The target is BLUF, from Salipiger.

Target sequence: MITQMLYTSLSRHPRGHSSDYDILQEAMRNNRSGGVTGYLLRDTDRFCQVLEGPQRVLESLYNRIHLDPRHYQIVLRMQREVRERSFLGWSMGYGSLSAEDSAVLERSFAGPPKAVLLAFGRVGRIAGVSG

Starting minibinder sequence: GREIELEISSKDPSKDDIQLVKELLFSLIPILKDAKEQQPSPAKDEEIAFLEDFKKEVKKNPDNITFEDLKKLGKYGVHVEVEDEQ

Predicted starting complex, target first:
């Protein structure tokens, strides 16, 4: 079983700030070593990140994410167990969201986990994302 | 400056090495475009154009990408190094 977690947070820096590069590099390195795959969607002032991997690894990672000073107001939007990864081949992908796509994603958070993940994959234009 | 370090397995890049480079380029280019939106410059235009062309080559001809090609990324802060064998 693979645990999937999707969370949102507010960035302390504008989109495209040098910290975004640092986040990408750190995530790619750390996720490879921990057997984690994922994707980060960035709007003007927020991160929306999905992570998938072993439950114990994800729980530890999520706790550490709360300590990262580059963002705040972290909200877990969905968590589920699946048999197969949706982001295989992505240690950490990255996409940028328009305001319209960000609003579509935001509306999905009231729905079930499968709908949230499908919305995420759709607005991010990420191939191979299944609910 | 921004500095990204990428380690590959050997000077004869494997398919896995090329996949890692591909992942980086797919993720890095959108961040650069966002940075350009915040603070435009001719240097950012040049970097994006180079990386977009490099990404196209990696997609089209992954088997033709050499270590010398990867070293060219260093001009734009992407430093490709070979992991030490122990």
């Amino acid at each position: 079983m693979i645990t999937q977690m999707l969370y949102t947070s507010l960035s302390r820096h504008p989109r495209g700030h040098s910290s975004d590069y640092d986040i990408l590099q750190e995530a790619m390195r750390n996720n490879r070593s921990g057997g984690v795959t994922g994707y980060l969607l960035r709007d003007t002032d927020r991160f929306c990140q999905v992570l998938e991997g072993p439950q114990r690894v994800l729980e530890s990672l999520y706790n550490r994410i709360h300590l990262d000073p580059r963002h705040y107001q972290i909200v877990l939007r969905m968590q589920r167990e699946v048999r197969e990864r949706s982001f295989l081949g992505w240690s950490m992908g990255y996409g940028s969201l328009s305001a319209e796509d960000s609003a579509v994603l935001e509306r999905s958070f009231a729905g079930p986990p499968k709908a949230v993940l499908l919305a995420f994959g759709r607005v991010g234009r990420i191939a191979g994302v299944s609910g | 400056g921004r500095e990204i370090e990428l380690e590959i397995s050997s000077k004869d890049p494997s398919k896995d090495d090329i996949q890692l480079v591909k992942e980086l380029l797919f993720s890095l280019i959108p961040i650069l475009k966002d940075a350009k939106e915040q603070q435009p410059s001719p240097a950012k235009d040049e970097e994006i154009a180079f990386l977009e062309d490099f990404k196209k080559e990696v997609k089209k001809n992954p088997d033709n990408i050499t270590f010398e090609d990867l070293k060219k990324l260093g001009k734009y802060g992407v430093h490709v190094e070979v992991e030490d064998e122990q």

Every structure here, and every gain, loss or tie in binding, is a computed estimate rather than a measurement.

Is the I31E and L32Y mutant a gain or a loss for binding, compared with the starting design, our initial reference?

Result: A large predicted loss. In the binder's first helix, Ile31 rests against the target's Asp20, Tyr21, Leu24 and Tyr94, while Leu32 leans on Tyr21. The mutant has no reliable docked position. Burying a negative charge in this largely oily patch beside Asp20 is probably costly, though the bulkier Tyr32 may share the blame.

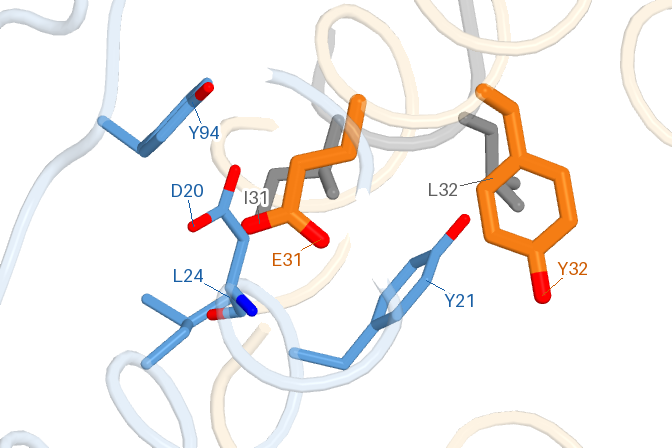
I31E and L32Y overlaid on the earlier pose near target Asp20, Tyr21, Leu24 and Tyr94, with old side chains gray, new ones orange and target residues blue. Throughout, dashed lines are the polar contacts of just the one model drawn; a bond that most other predictions lack is treated as absent in the text.

Would E23N and P30T disrupt binding to the target?

Result: No, they are predicted to enhance it. Both lie in the binder's first helix. Asn23 still contacts target Trp90, but hydrogen bonds to the backbone of Gly89, where Glu23 used Ser91. Thr30 keeps the proline's contact with target Tyr94 and adds Gly95. A short amide may suit the target's loop, and removing proline may relax the helix, but their shares cannot be separated. This mutant becomes the reference.

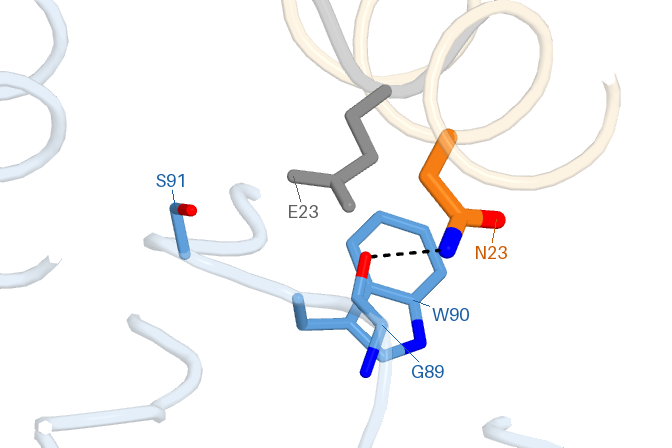
E23N beside target Gly89, Trp90 and Ser91.

What do R2Q and T30Y do to the strength of the complex?

Result: Nothing notable, by prediction. In the binder's opening loop, Arg2 lies against target Tyr21, whereas Gln2 only grazes it and Ser18. Tyr30 extends the threonine's contacts along the target strand from Tyr94 and Gly95 to Ser96. Elsewhere, binder Glu37 gains a salt bridge to target Arg15, and binder Glu7 loses one to Arg32. Gains and losses may cancel, and neither replacement is kept.

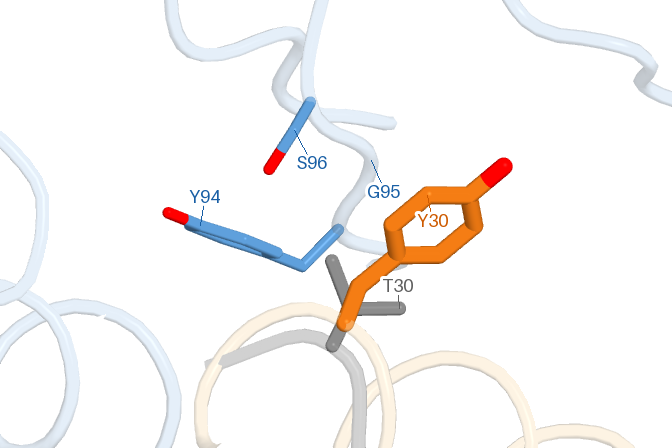
T30Y beside target Tyr94, Gly95 and Ser96.

Is binding worse or better with E5Q and N23D?

Result: Worse, the prediction says. Gln5, on the binder's first strand, makes a backbone hydrogen bond to target Gln25 that Glu5 lacked, but binder Glu3 loses its own. Asp23 stays against target Trp90 without the bond to Gly89. Aspartate has asparagine's shape but cannot donate a side-chain hydrogen bond, which may explain part of the loss. The reference stands.

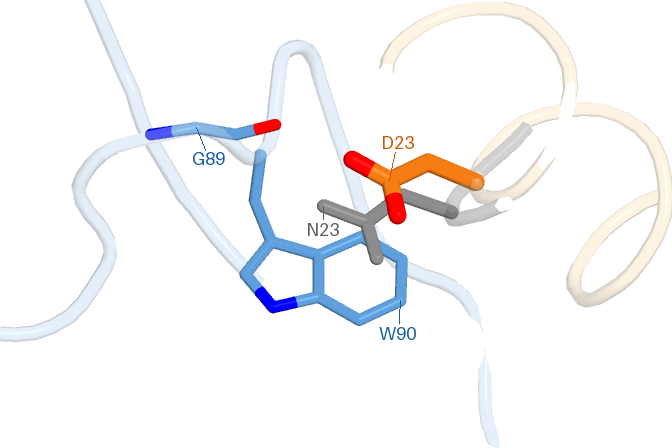
N23D beside target Gly89 and Trp90.

Are L6Q and N23R likely to be harmful to binding?

Result: Yes, likely harmful. On the binder's first strand, Leu6 brushes target Met28, while polar Gln6 makes no lasting contact. Arg23 retains target Trp90 but misses the Gly89 backbone. Arginine can donate hydrogen bonds, so length may matter here as well as chemistry, although L6Q could also be responsible. Both are dropped.

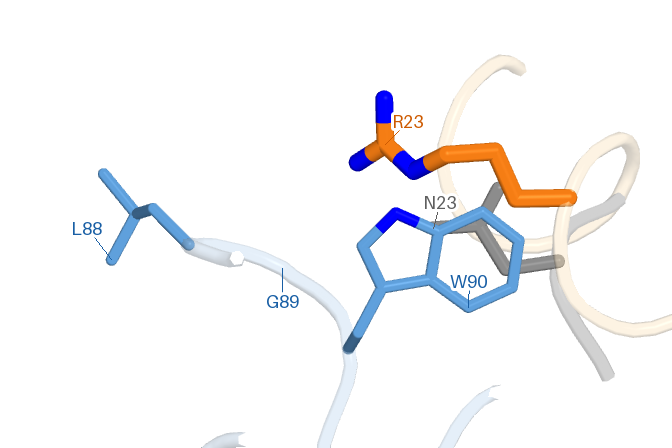
N23R beside target Leu88, Gly89 and Trp90.

Before L28Y and A35P go on the order sheet, do they hurt binding?

Result: Yes, predicted binding suffers badly. Along the binder's first helix, Leu28 meets target Tyr21 and little Ala35 fits against Gly16. With the replacements, no dependable pose emerges. Proline removes a backbone hydrogen-bond donor and may distort the helix, while tyrosine brings a hydroxyl into a nonpolar contact. Either could be at fault, and neither is kept.

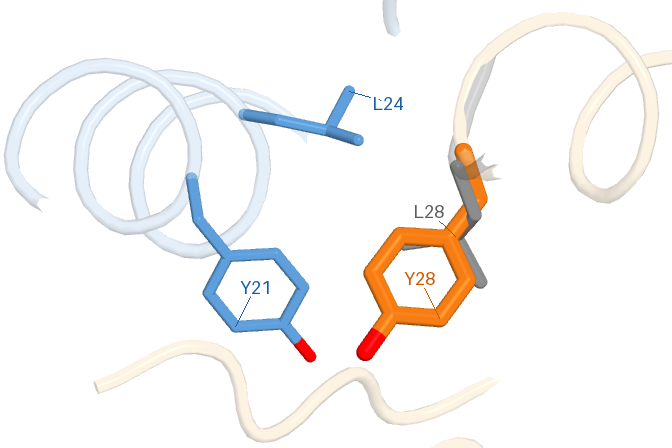
L28Y overlaid on the earlier pose near target Tyr21 and Leu24.

Would you call R2N and L28E a gain or a loss?

Result: Seemingly a heavy loss. The binder's Arg2 and Leu28 both contact target Tyr21, and the mutant cannot be placed on the target with confidence. Asparagine offers less reach than arginine, and glutamate puts a charge where leucine supplied an oily surface. Since shortening position 2 was tolerated alongside T30Y, Glu28 is the likelier culprit. The reference is unchanged.

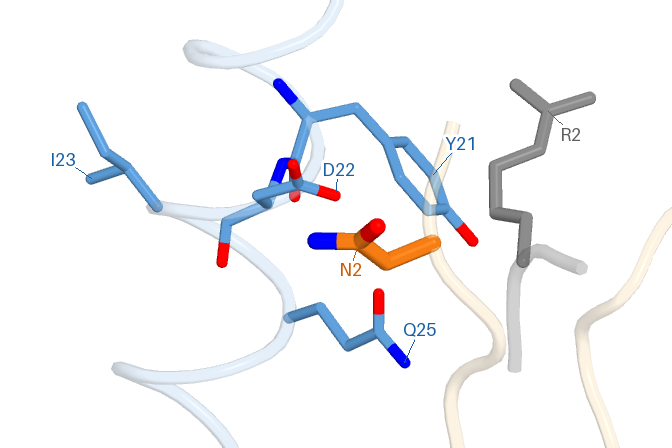
R2N overlaid on the earlier pose near target Tyr21, Asp22, Ile23 and Gln25.

Would E5D disrupt binding?

Result: No, predicted binding looks undisturbed. Neither glutamate nor aspartate at this position on the binder's first strand holds a steady contact with the target. The replacement keeps the charge and trims one carbon, apparently at no cost. With nothing gained, Glu5 stays.

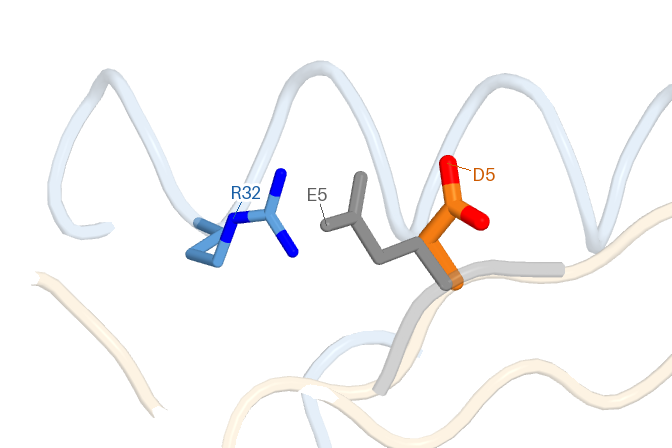
E5D near target Arg32.

What do L28F and T30I do to the strength of the complex?

Result: Very little, as modelled. The binder's Phe28 takes over the leucine's contact with target Tyr21, and Ile30, branched like threonine, covers the same Tyr94 and Gly95. Position 28 thus seems to accept a ring, and the earlier tyrosine mutant may have suffered from its hydroxyl or the accompanying proline. The reference stays.

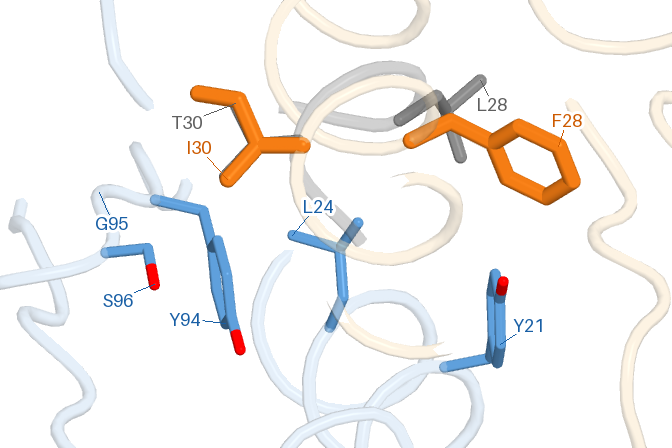
T30I and L28F among target Tyr21, Leu24, Tyr94, Gly95 and Ser96.

Is binding worse or better with E3K?

Result: Better, by prediction. This residue in the binder's opening loop hydrogen bonds to target Gln25 through its backbone both before and after, so the contacts do not explain the gain. Reversing the charge could improve the wider electrostatics of this acidic stretch of binder, but that is conjecture. Lys3 joins the reference.

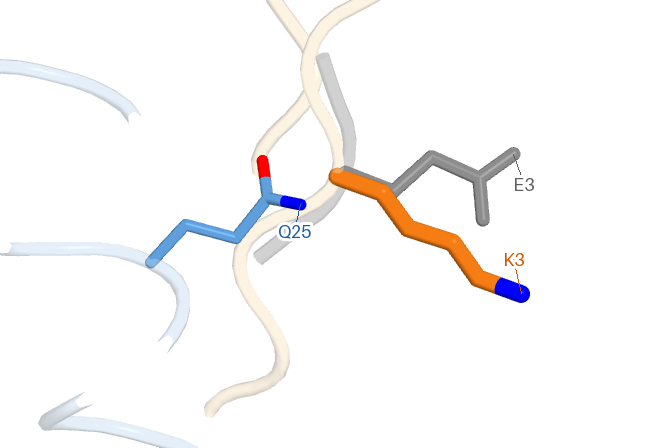
E3K beside target Gln25.

Are D34F and K60E likely to harm binding?

Result: No, they are likely beneficial. In the binder's first helix, Asp34 contacts target Arg15 and hydrogen bonds to Ser96. Phe34 gives up that bond but nestles among Arg15, Arg42, Tyr94 and Ser96, and an aromatic ring is a good partner for both arginine and tyrosine. The binder's Ser27 and Thr30 also gain hydrogen bonds to the target backbone at Met92 and Tyr94, respectively.

Position 60, in the binder's second helix, has no steady target contact with either residue. Phe34 is therefore the more plausible source of the gain, though it is not tested alone. Both carry forward.

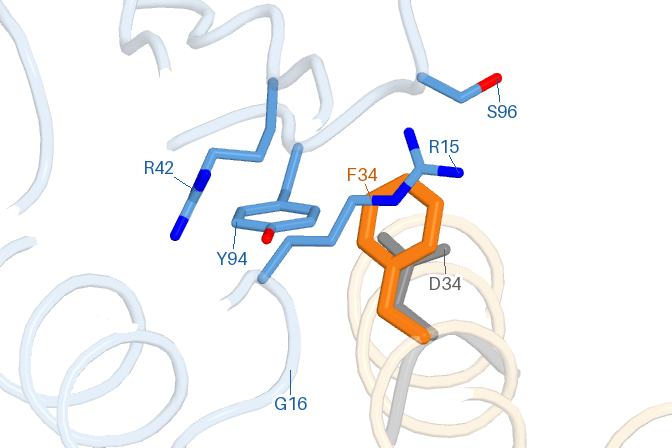
D34F among target Arg15, Gly16, Arg42, Tyr94 and Ser96.

Before we order T30Y on this new reference, does it hurt binding?

Result: Yes, the computed loss is large. The binder's Thr30 contacts target Tyr94 and Gly95 and bonds to the Tyr94 backbone. Tyr30 loses that bond and shifts toward Gly93, while distant binder residues Lys3 and Ile4 let go of target Gln25. The same tyrosine was tolerated alongside R2Q, when it could reach Ser96. Phe34 now occupies that area, so perhaps the rings compete for room. Thr30 stays.

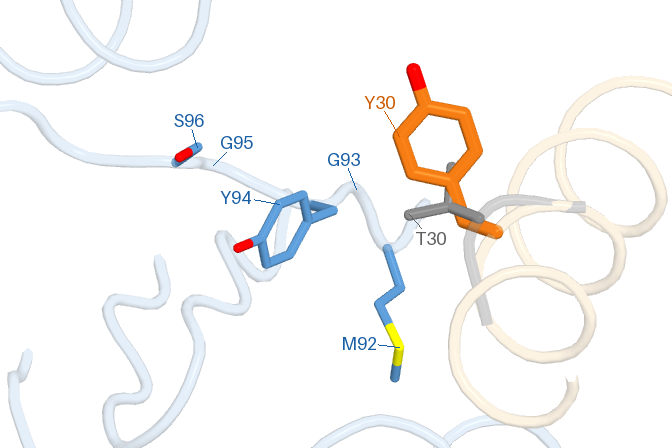
T30Y beside the target stretch from Met92 to Ser96.

In your view, is E37P a gain or a loss?

Result: A steep loss, it appears. Glu37, late in the binder's first helix, forms a salt bridge with target Arg15, whereas Pro37 makes no stable contact. Binder Ser27 also loses its bond to the target's Met92 backbone. The missing charge pair and a distorted helix could both contribute, and the replacement is dropped.

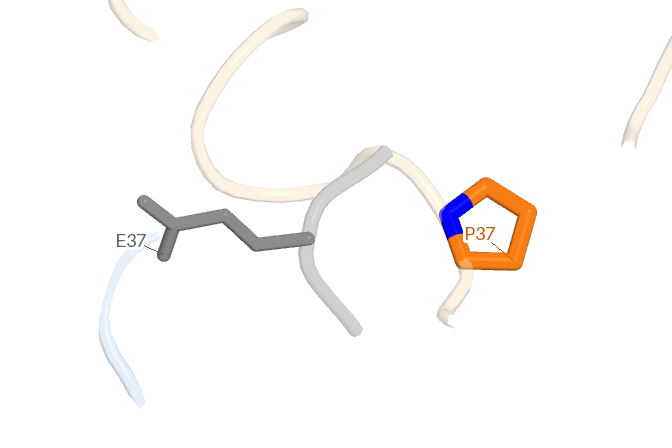
E37P, with the old binder overlaid on the new pose and no target residue close enough to draw.

Would E7W and A35S disrupt binding?

Result: Yes, predicted binding is severely disrupted. Glu7, on the binder's first strand, lies against target Arg32 and forms a salt bridge that neutral Trp7 cannot make. The tryptophan only skims Arg32, and Ser35 has a looser contact with target Gly16 than Ala35 did. Binder Ser27 and Thr30 also lose hydrogen bonds to the target backbone. With both ends of the interface altered, the blame cannot be divided. Neither is kept.

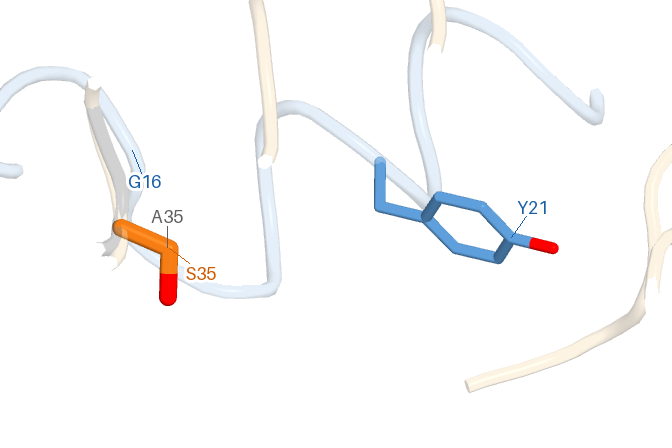
A35S near target Gly16 and Tyr21.

What does K3E do to the strength of the complex?

Result: It weakens it, according to the prediction. Restoring the binder's original glutamate reduces the backbone hydrogen bond with target Gln25 to a glancing touch, and neighbouring Ile4 loses Gln25 too. Lysine has now beaten glutamate in both directions, although Glu3 could make this bond earlier, so the reason remains uncertain. Lys3 stays.

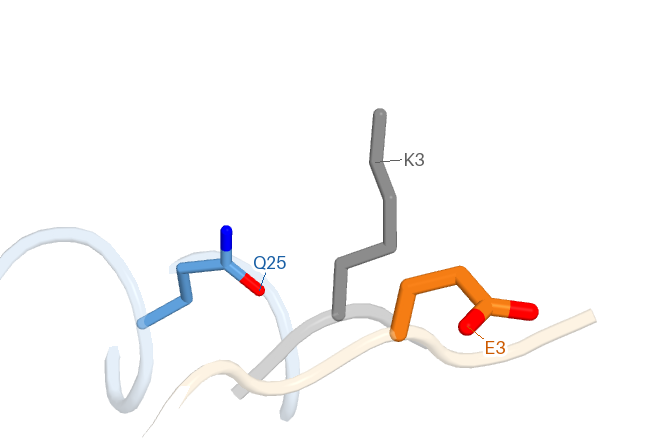
K3E beside target Gln25.

Is binding worse or better with R2K and E7D?

Result: Worse, as computed. Both replacements preserve charge, yet the binder's Lys2 no longer holds target Tyr21, and Asp7 loses the salt bridge and packing with Arg32. Lysine lacks arginine's flat tip for stacking on a ring, and aspartate may be too short to reach its partner. Charge alone seems insufficient, and the reference holds.

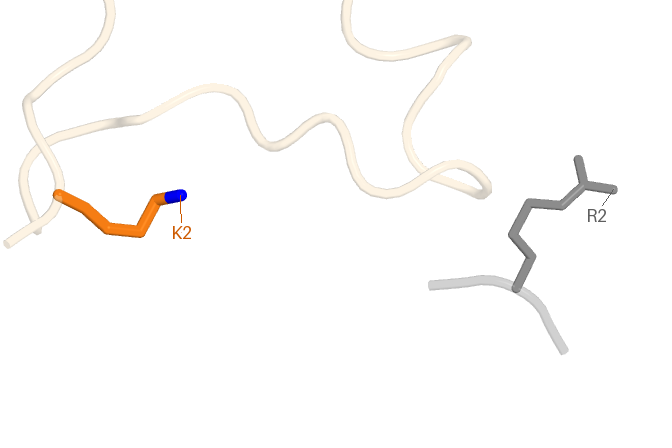
R2K, with the old binder overlaid on the new pose and no target residue close enough to draw.

Are N23M and F34Q likely to be harmful?

Result: Yes, likely very harmful. The binder's Met23 keeps target Trp90 but, like aspartate and arginine before it, lacks the Gly89 hydrogen bond. Gln34 contacts target Arg15 and Tyr94 and bonds to Tyr94 and Ser96, but loses Arg42. Those polar bonds apparently cannot make up for losing the ring and Asn23 together. Both replacements are discarded.

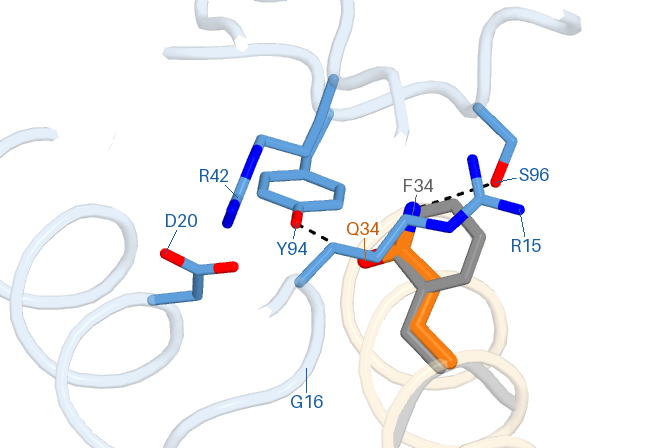
F34Q among target Arg15, Gly16, Asp20, Arg42, Tyr94 and Ser96.

The best design overall carries E3K, E23N, P30T, D34F and K60E. It is predicted to bind far better than the start, with a confidently modelled interface.

Final sequence: GRKIELEISSKDPSKDDIQLVKNLLFSLITILKFAKEQQPSPAKDEEIAFLEDFKKEVKENPDNITFEDLKKLGKYGVHVEVEDEQ

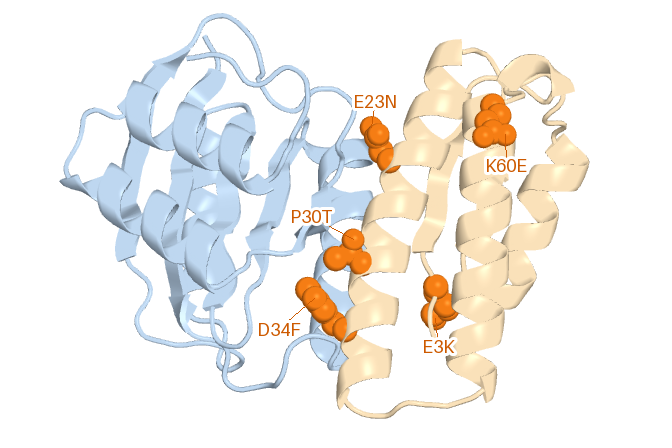
The final complex, with the target pale blue, the binder pale orange and side chains that differ from the start as orange spheres.

For this target, the predictions favor a binder helix with a nonpolar centre. Leu24, Leu28, Ile31 and Leu32 cover the target patch formed by Tyr21, Leu24, Met28 and Tyr94, and phenylalanine appears acceptable at binder position 28. Beside them, the binder's Asn23, Ser27 and Thr30 supply short polar side chains that bond to the target backbone from Gly89 to Tyr94. Further along, the favored binder residues are an aromatic Phe34 against target Arg15, Arg42 and Tyr94, a small Ala35 against Gly16, and an acidic Glu37 opposite Arg15.

Near the binder's N-terminus, the predictions favor Arg2 against target Tyr21, lysine over glutamate at position 3, and the full reach of Glu7 toward target Arg32. They argue against charges at binder positions 28 and 31, proline late in the binding helix, and tyrosine at position 30 alongside Phe34. Many of these preferences come from paired replacements, so the firmest are those tested alone: Lys3, Thr30 and Glu37.